# An antibody against an ArsR-type helix-turn-helix domain

A proline sits at the head of an acidic loop in this target, an ArsR-type helix-turn-helix protein from Actinomycetota. The binder was an antibody Fv, numbered sequentially along each chain. All structures and binding changes came from a computer model that assessed predicted interfaces, and none was measured.

Target: MNATKALVLNKKSEVCAIASSPSVISKSDAIATANLLKAVADPVRIRLISMLVDSPEGELCVCNLVEPLELSQPTVSHHLKILAEAGLVSREKRGTWAWYSLDRERFAQLSKVFN

Starting Fv: VH: QVQLVQSGAEVKKPGSSVKVSCKASGGTFKNYGVSWVRQAPGQGLEWMGWIIIKKGTTNYAQKFQGRVIITADESSNTAYMELNSLKSEDTAVYYCAKSVPDYDYDTGRLFGTNMTIWGQGTMVTVSS VL: DIVLTQTPLSLPVSLGDQASISCRSSQSLLHSNGKTYLHWYLQKPGQSPKLLIYKVSKRYSGVPDRFSGSGSGTDFTLKISRVEAEDLGVYFCSQVYRGSTPTFGAGTKLELK

This is the structural model for those sequences.
């Protein structure tokens, strides 16, 4: 009698895997990781980051970032704002021009997403 | 472009301490560090340590571990190097230099990749 | 510590000569990220060092194209295709390698004959 009832429970448990719990990233960490990935998921933003990574001074003015991309300054500034809101770049106005620098530790989190 | 301006020359007695300042002008220390390098008269360059300004994280050359303290004040854009228990062999020009960090995935730490912009140097003379 | 051995230590030249300076590292400088942080500096009398070449072969901003760097692993070379008076001074190679203290070569003094 108990064997038939146990078999039915086993079928439901096997479908749902309720007897074992996999490890899962916290909801807050998943949200933070997703927001970081969304911030870099654009060809223009990838190119902006690549220029900052390669810069020997670790920073570039917006004029240096605009010229190679052949885009308008308002367009490039929009993308830089998205990166700044994600904490990937820091902005500093120096007279006429804004300067941007990469947060290397924040940037390194991208390569650690699933490791 | 950022410039680094250091404090003036100092004459010290053996056993005392010196604290050299390094102030950024034309920009801030955002997202980079400051390295300290010294050069004794007629000798080469010797790296002493560095600080990542935003994090306050330091790393010192083994030779200076325990005698050097590198600090920073992000709000004033100033880094400091303090060398204690001075000896005549510590007579040198002390330089600060801007260092761009990169992430080392093997150690899980930032490291300074270069020394791009240098301060003018601070002569520290240790004599009795 | 990683030792950088520069040769020669003194390099007398005439203006217009080609100059070549060697830097040999006691171990490979190839970082796991595929980069090599081997740099060249020029220090003129009474001045701070100035960056010339970074990451083996890249010219820093404002450095004339008569300067070139090359090498890999443990052997590196700085070349000046045609020496000018403003090039005189002491040249240092330097290295950064993870987990190690950054070090400098002893310097090569480029001076007039």
């Amino acid at each position: 009698m108990n064997a038939t009832k146990a078999l039915v429970l086993n079928k439901k448990s096997e479908v749902c895997a309720i007897a074992s719990s996999p490890s899962v990233i916290s909801k807050s960490d998943a949200i933070a990781t997703a927001n970081l990935l969304k911030a870099v998921a654009d060809p223009v933003r990838i190119r902006l980051i690549s220029m900052l990574v390669d810069s020997p001074e670790g920073e570039l003015c917006v004029c240096n970032l605009v010229e190679p991309l052949e885009l308008s300054q308002p367009t490039v500034s929009h993308h830089l704002k998205i990166l700044a809101e994600a904490g990937l770049v820091s902005r500093e106005k120096r007279g006429t021009w804004a300067w941007y620098s990469l947060d290397r530790e924040r940037f390194a989190q991208l390569s650690k997403v699933f490791n | 472009q950022v410039q680094l301006v250091q404090s003036g020359a100092e004459v010290k007695k053996p056993g005392s301490s010196v604290k050299v300042s390094c102030k950024a002008s034309g920009g801030t220390f955002k997202n980079y560090g400051v390295s300290w390098v010294r050069q004794a008269p007629g000798q080469g360059l010797e790296w002493m340590g560095w600080i990542i300004i935003k994090k306050g994280t330091t790393n010192y050359a083994q030779k200076f571990q325990g005698r050097v303290i590198i600090t920073a004040d992000e709000s004033s854009n100033t880094a400091y190097m303090e060398l204690n228990s001075l000896k005549s062999e510590d007579t040198a020009v002390y330089y600060c230099a801007k260092s761009v960090p990169d992430y080392d995935y093997d150690t899980g730490r930032l490291f300074g990749t270069n020394m791009t912009i240098w301060g003018q140097g601070t002569m520290v003379t240790v004599s009795s | 510590d990683i030792v950088l051995t520069q040769t020669p230590l003194s390099l007398p030249v005439s203006l217009g000569d080609q100059a070549s300076i060697s830097c040999r590292s006691s171990q490979s400088l190839l970082h796991s990220n595929g980069k090599t942080y081997l740099h060249w500096y020029l220090q003129k009398p009474g001045q701070s060092p100035k960056l010339l070449i970074y990451k083996v072969s890249k010219r820093y901003s404002g450095v004339p194209d008569r300067f070139s760097g090359s090498g890999s692993g443990t052997d590196f070379t700085l070349k000046i295709s045609r020496v000018e008076a403003e090039d005189l001074g002491v040249y240092f190679c330097s290295q950064v390698y993870r987990g190690s203290t950054p070090t400098f070569g002893a310097g090569t003094k480029l001076e007039l004959k």

The site comprised the target's Pro56 loop, strands bearing Ser90, Glu92 and Ser101, and a helix beginning at Arg104. Each variant was compared with its parent, the best design up to that point.

## Around the proline loop

The first variant changed VH Tyr32, which had no steady target contact, to His, and VH Asn114, which hydrogen-bonded to the target's Pro56 backbone, to Arg. Predicted binding was stronger, and this became the parent. His32 bonded to the backbone of target Glu57 and Gly58, while Arg114 reached that of Ser55 as well as Pro56. Both probably suited the loop's exposed backbone, though their contributions could not be separated.

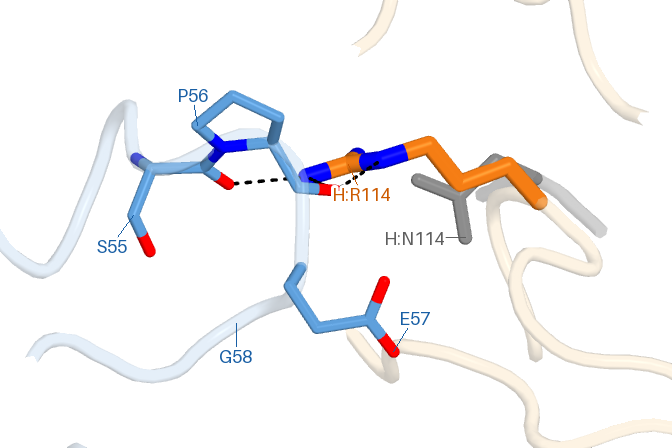
VH Asn114 to Arg beside target Ser55 to Gly58, with the old side chain gray, the new one orange and target residues blue. Only one of the repeated predictions is pictured each time, with dashes for its possible hydrogen bonds; a bond that most other predictions lack is treated as absent in the text.

VH Gly27, which grazed target Glu92 and Arg94, was changed to Ser, and VL Tyr54, which rested on target Pro56, to His. The predicted effect was negative. Ser27 lay against Arg94 and His54 still met Pro56. A smaller, more polar ring may have covered the proline less well.

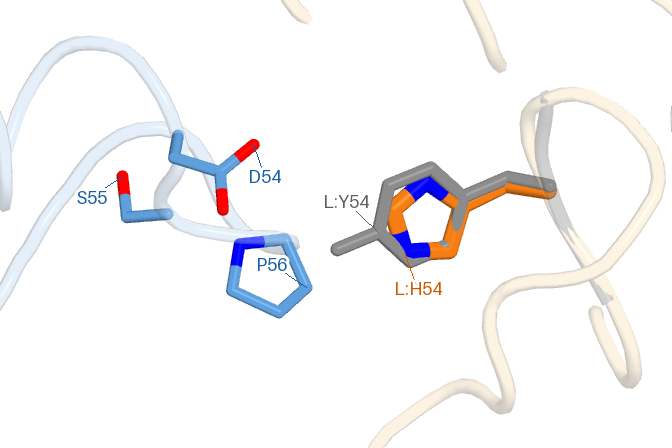
VL Tyr54 to His near target Asp54, Ser55 and Pro56.

Next came VH Asp102 to Ser, VH Leu110 to Gln and VL Tyr54 to Phe. Asp102 had only brushed target Arg104, Leu110 had lain against Arg104 and Glu105, and Tyr54 against Pro56. A large predicted loss followed. The complex could not be modelled with confidence, leaving no contacts to explain it.

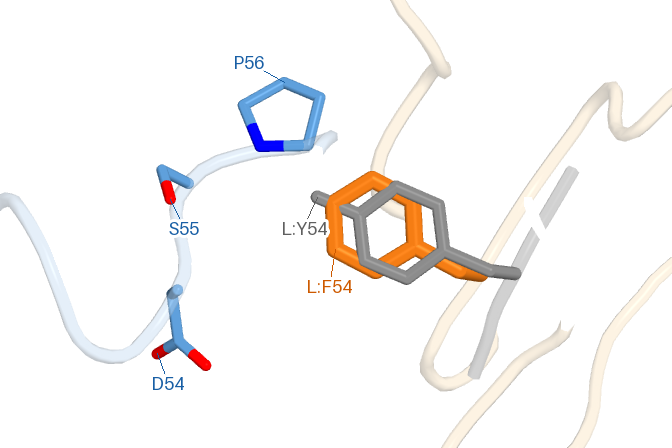
VL Tyr54 to Phe, shown with target Asp54, Ser55 and Pro56.

VH Gly26, at the fringe of target Arg94, became Ala, while VH Arg114, bonded to the target's Ser55 and Pro56 backbone, became Gln. Predicted binding weakened. Ala26 made no steady contact, and Gln114 held Pro56 alone. The shorter, neutral amide probably could not span the loop as arginine had.

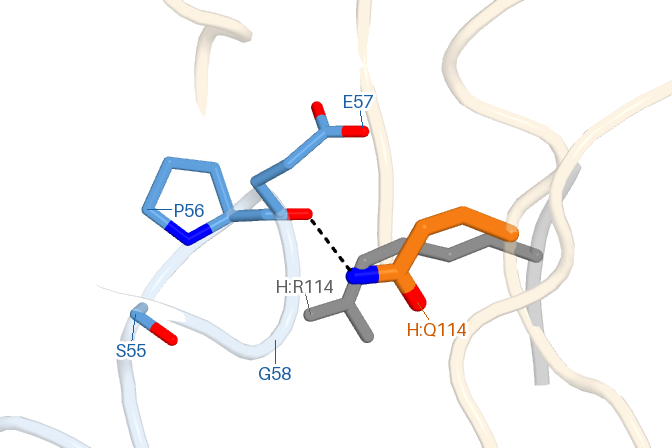
VH Arg114 to Gln beside target Ser55 to Gly58.

Another variant changed VH Pro101, whose backbone bonded to target Arg104, to Leu, and VL Tyr60, which touched target Pro56 and hydrogen-bonded to Glu57, to Phe. This brought a predicted gain, and both changes were kept. Leu101 preserved the backbone bond, and Phe60 lay against Pro56 and Glu57, although VH Lys98 lost its salt bridge to Glu57. Nonpolar cover may have mattered more here than the hydroxyl, or removing proline may have relaxed CDR-H3.

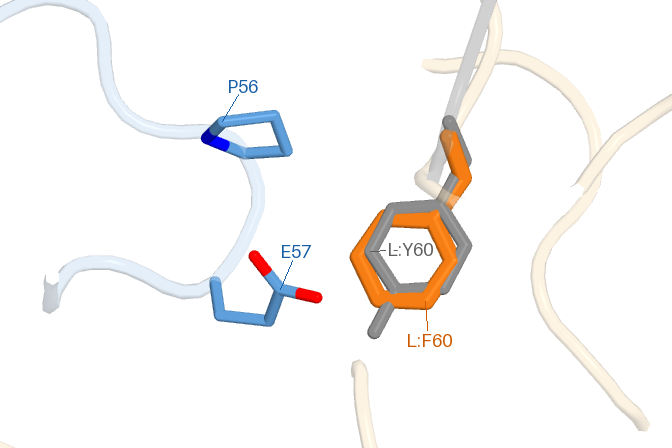
VL Tyr60 to Phe next to target Pro56 and Glu57.

## The strands and the helix

VH Asn31 was changed to His, and VH Tyr105 to Leu. The asparagine had hydrogen-bonded to target Ser90 and Ser101 and touched Leu102; the tyrosine had lain along target Ala108 and bonded to Ser111. The variant was weaker in predicted binding. His31 retained only Ser90, and Leu105 touched only Lys112. The ring apparently fitted less neatly than the amide, and leucine had no hydroxyl for Ser111.

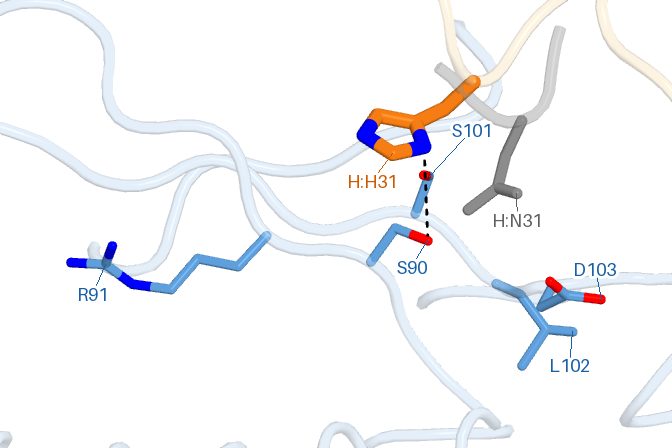
VH Asn31 to His among target Ser90, Arg91, Ser101, Leu102 and Asp103.

VH Asn31 to Asp altered the same network, together with VH Thr28 to Trp, at a position whose side chain and backbone bonded to target Glu92. The result was a predicted loss. Asp31 still reached both serines but placed a negative charge near target Asp103, while Trp28 made only backbone bonds, to Glu92 and Arg94. Charge repulsion was a plausible cause, as was the missing hydroxyl.

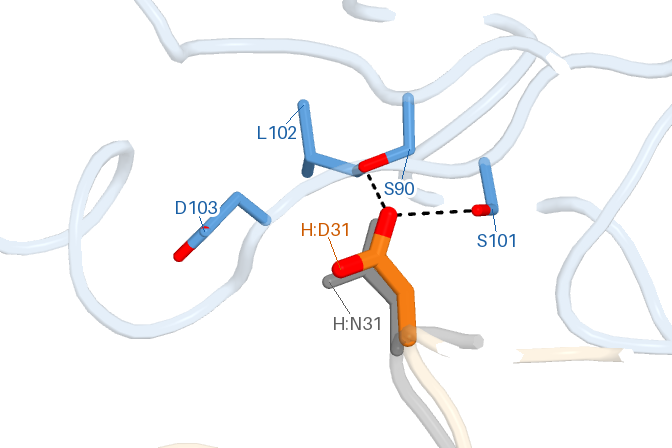
VH Asn31 to Asp with target Ser90, Ser101, Leu102 and Asp103.

## Between the loop and its neighbours

VH Leu101, whose backbone held target Arg104, went to Tyr, and VH Arg114, on the target's Ser55 and Pro56 backbone, went to Phe. Predicted binding was much weaker. No reliable arrangement of the complex emerged. Phenylalanine could not supply arginine's hydrogen bonds, and the rings may have crowded CDR-H3.

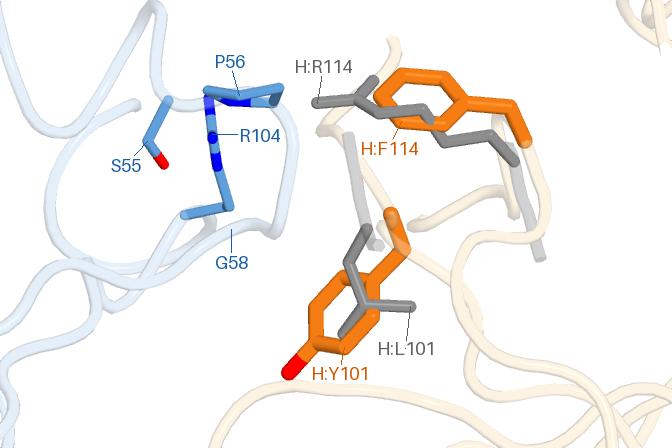
VH Arg114 to Phe and VH Leu101 to Tyr, with target Ser55, Pro56, Gly58 and Arg104.

The following variant combined VH Phe29 to Leu, VH His32 to Phe and VH Lys55 to Ser. Phe29 had no steady contact, His32 had bonded to the target's Glu57 backbone and touched Gly58 and Glu59, and Lys55 had formed a salt bridge with target Glu105. Predicted binding was essentially unchanged, so the parent stayed. Leu29 remained out of contact and Ser55 scarcely reached Glu105, but Phe32 spread over Gly58, Glu59 and Ser101. Added packing may have offset the lost polar interactions.

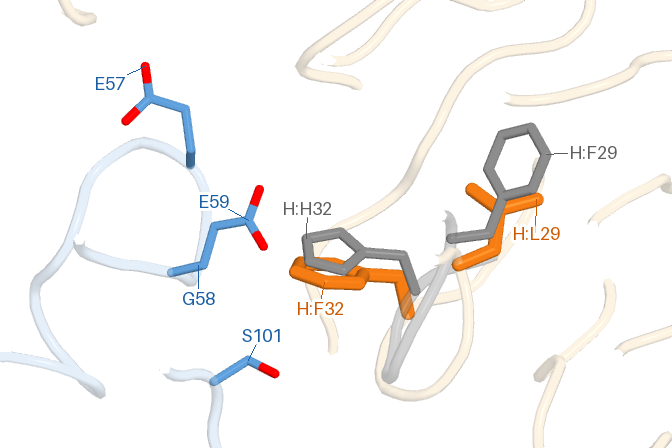
VH His32 to Phe and VH Phe29 to Leu, with target Glu57, Gly58, Glu59 and Ser101.

VH Gly27, lightly touching target Glu92 and Arg94, was changed to Lys, and VH Arg114, the partner of target Ser55 and Pro56, to Tyr. The predicted effect was strongly negative. Tyr114 lay on Pro56 and bonded to its backbone but missed Ser55, and Lys27 hardly met Arg94. A ring again seemed a poor substitute for arginine, though lysine near Arg94 may also have been unfavorable.

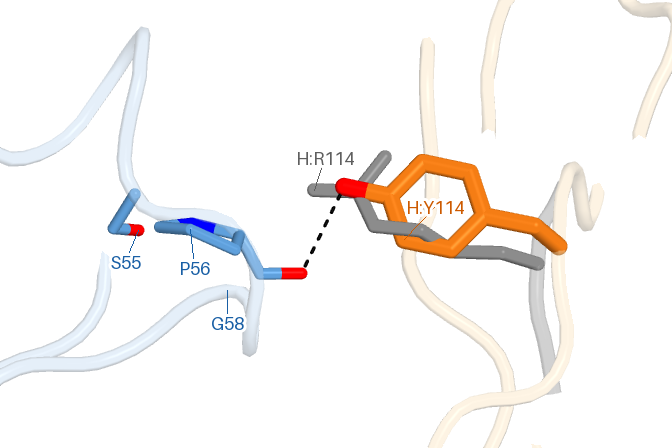
VH Arg114 to Tyr beside target Ser55, Pro56 and Gly58.

## The edges of the interface

VH Thr28, which bonded to and lay against target Glu92, became Ser, alongside VH Ile53 to Val and VL Pro102 to Ile, both without steady target contact. The predicted effect was positive, and all three passed into the parent. Ser28 kept only the side-chain bond to Glu92, and the other two stayed clear of the target. The contacts did not explain the gain, which may have come from the shape of the antibody's loops.

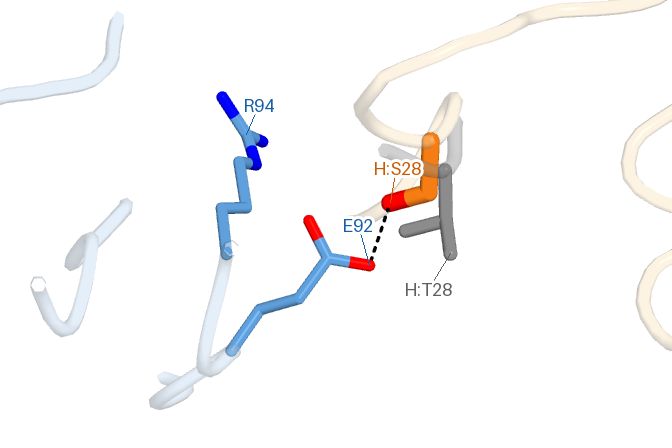
VH Thr28 to Ser near target Glu92 and Arg94.

VL Tyr97 to Leu and VL Thr101 to Ser altered CDR-L3 residues with no lasting target contact. Predicted binding held about level, and neither was retained. The new residues also stayed off the target, suggesting that these positions lay outside the interface.

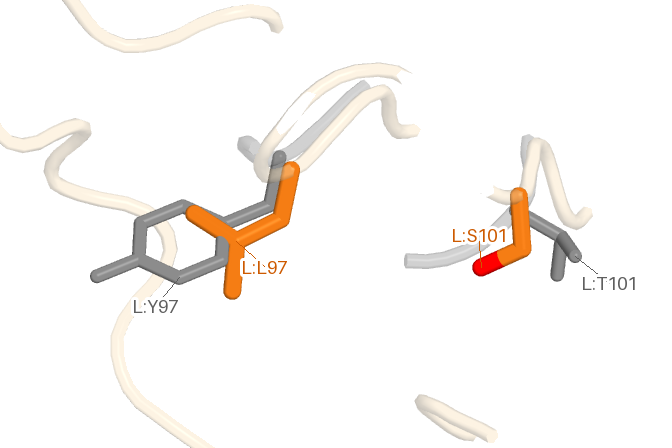
VL Tyr97 to Leu and VL Thr101 to Ser, with no target residue close enough to draw.

## The loop and helix faces

VH His32, bonded to the target's Glu57 backbone and touching Gly58 and Glu59, was returned to Tyr, while VL Lys55, without steady contact, became Ala. This gave a predicted loss. Tyr32 bonded to Glu59 and the Gly58 backbone instead, and VH Asn31 lost its packing against target Ser101 and Leu102. Since phenylalanine had been tolerated, the extra hydroxyl may have displaced neighbours, although an indirect effect of VL Ala55 remained possible.

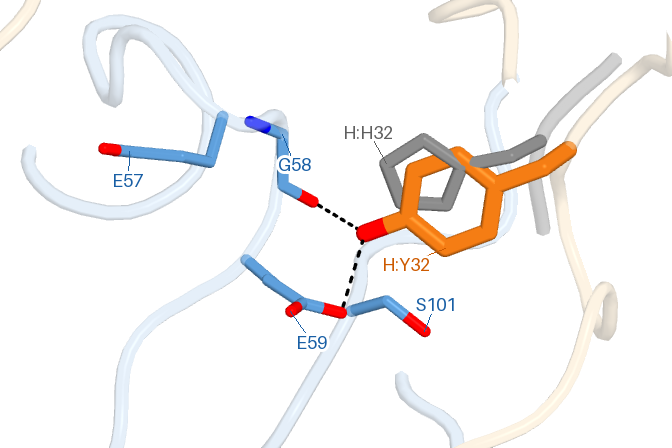
VH His32 to Tyr among target Glu57, Gly58, Glu59 and Ser101.

VH Ser28, bonded to target Glu92, was changed to Pro, and VH Tyr103, which covered target Glu105 and Ala108 and bonded to Lys112, to Leu. Predicted binding fell sharply. Pro28 merely touched Glu92, and Leu103 only Ala108. Losing hydroxyls at opposite ends of the site probably outweighed a new salt bridge between VH Asp102 and target Arg104.

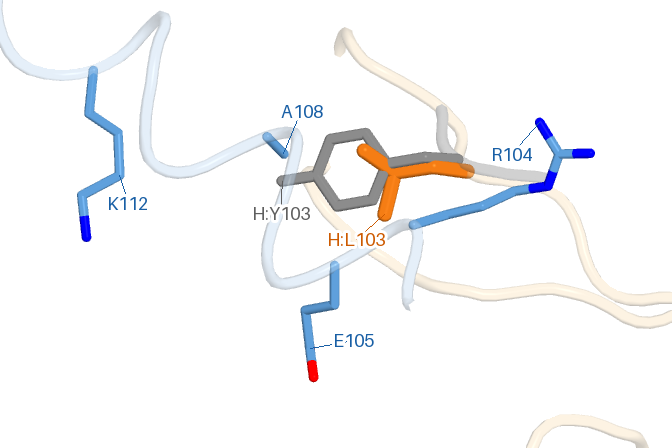
VH Tyr103 to Leu along target Arg104, Glu105, Ala108 and Lys112.

VH Leu101, backbone-bonded to target Arg104, became His, and VL Phe60, resting on target Pro56 and Glu57, became Leu. The predicted loss was large. Both new residues kept those contacts, so the cause was unclear, though VH His32 lost its hold on Glu57 and Glu59. Leucine may have covered the proline less fully than a flat ring.

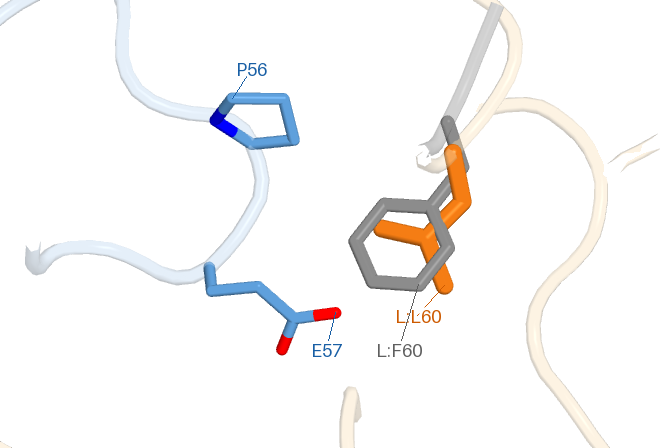
VL Phe60 to Leu next to target Pro56 and Glu57.

## What the target asks of a binder

The best design carried VH Ser28, His32, Val53, Leu101 and Arg114 with VL Phe60 and Ile102. Its interface was modelled with confidence, and its predicted binding was much stronger than that of the starting Fv.

Final Fv: VH: QVQLVQSGAEVKKPGSSVKVSCKASGGSFKNHGVSWVRQAPGQGLEWMGWIIVKKGTTNYAQKFQGRVIITADESSNTAYMELNSLKSEDTAVYYCAKSVLDYDYDTGRLFGTRMTIWGQGTMVTVSS VL: DIVLTQTPLSLPVSLGDQASISCRSSQSLLHSNGKTYLHWYLQKPGQSPKLLIYKVSKRFSGVPDRFSGSGSGTDFTLKISRVEAEDLGVYFCSQVYRGSTITFGAGTKLELK

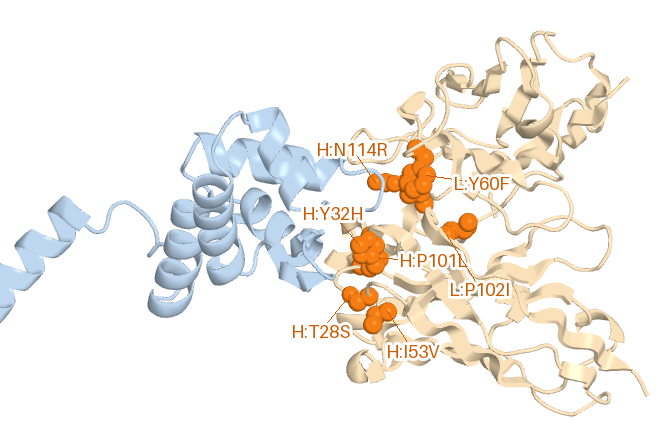
The final complex, with the target pale blue, the binder pale orange and side chains that differ from the start as orange spheres.

At the target's proline loop, the predictions favored aromatic cover from VL Tyr54 and Phe60, with backbone hydrogen bonds from VH Arg114 and His32, although Phe32 was tolerated. On the strands, they favored a small hydroxyl at VH 28 for Glu92 and a neutral amide at VH 31 for Ser90 and Ser101. Along the helix, they favored VH Tyr103 and Tyr105, whose rings covered Ala108 and whose hydroxyls reached Lys112 and Ser111. VH Lys54, Lys55 and Lys98 paired with target Asp103, Glu105 and Glu59, though the Lys55 bridge appeared dispensable.

The predictions argued against rings at VH 101 or 114, an acid at VH 31, replacing Gly26 or Gly27 in VH, and leucine in place of the interface aromatics. Because every variant combined changes, each preference remained an inference.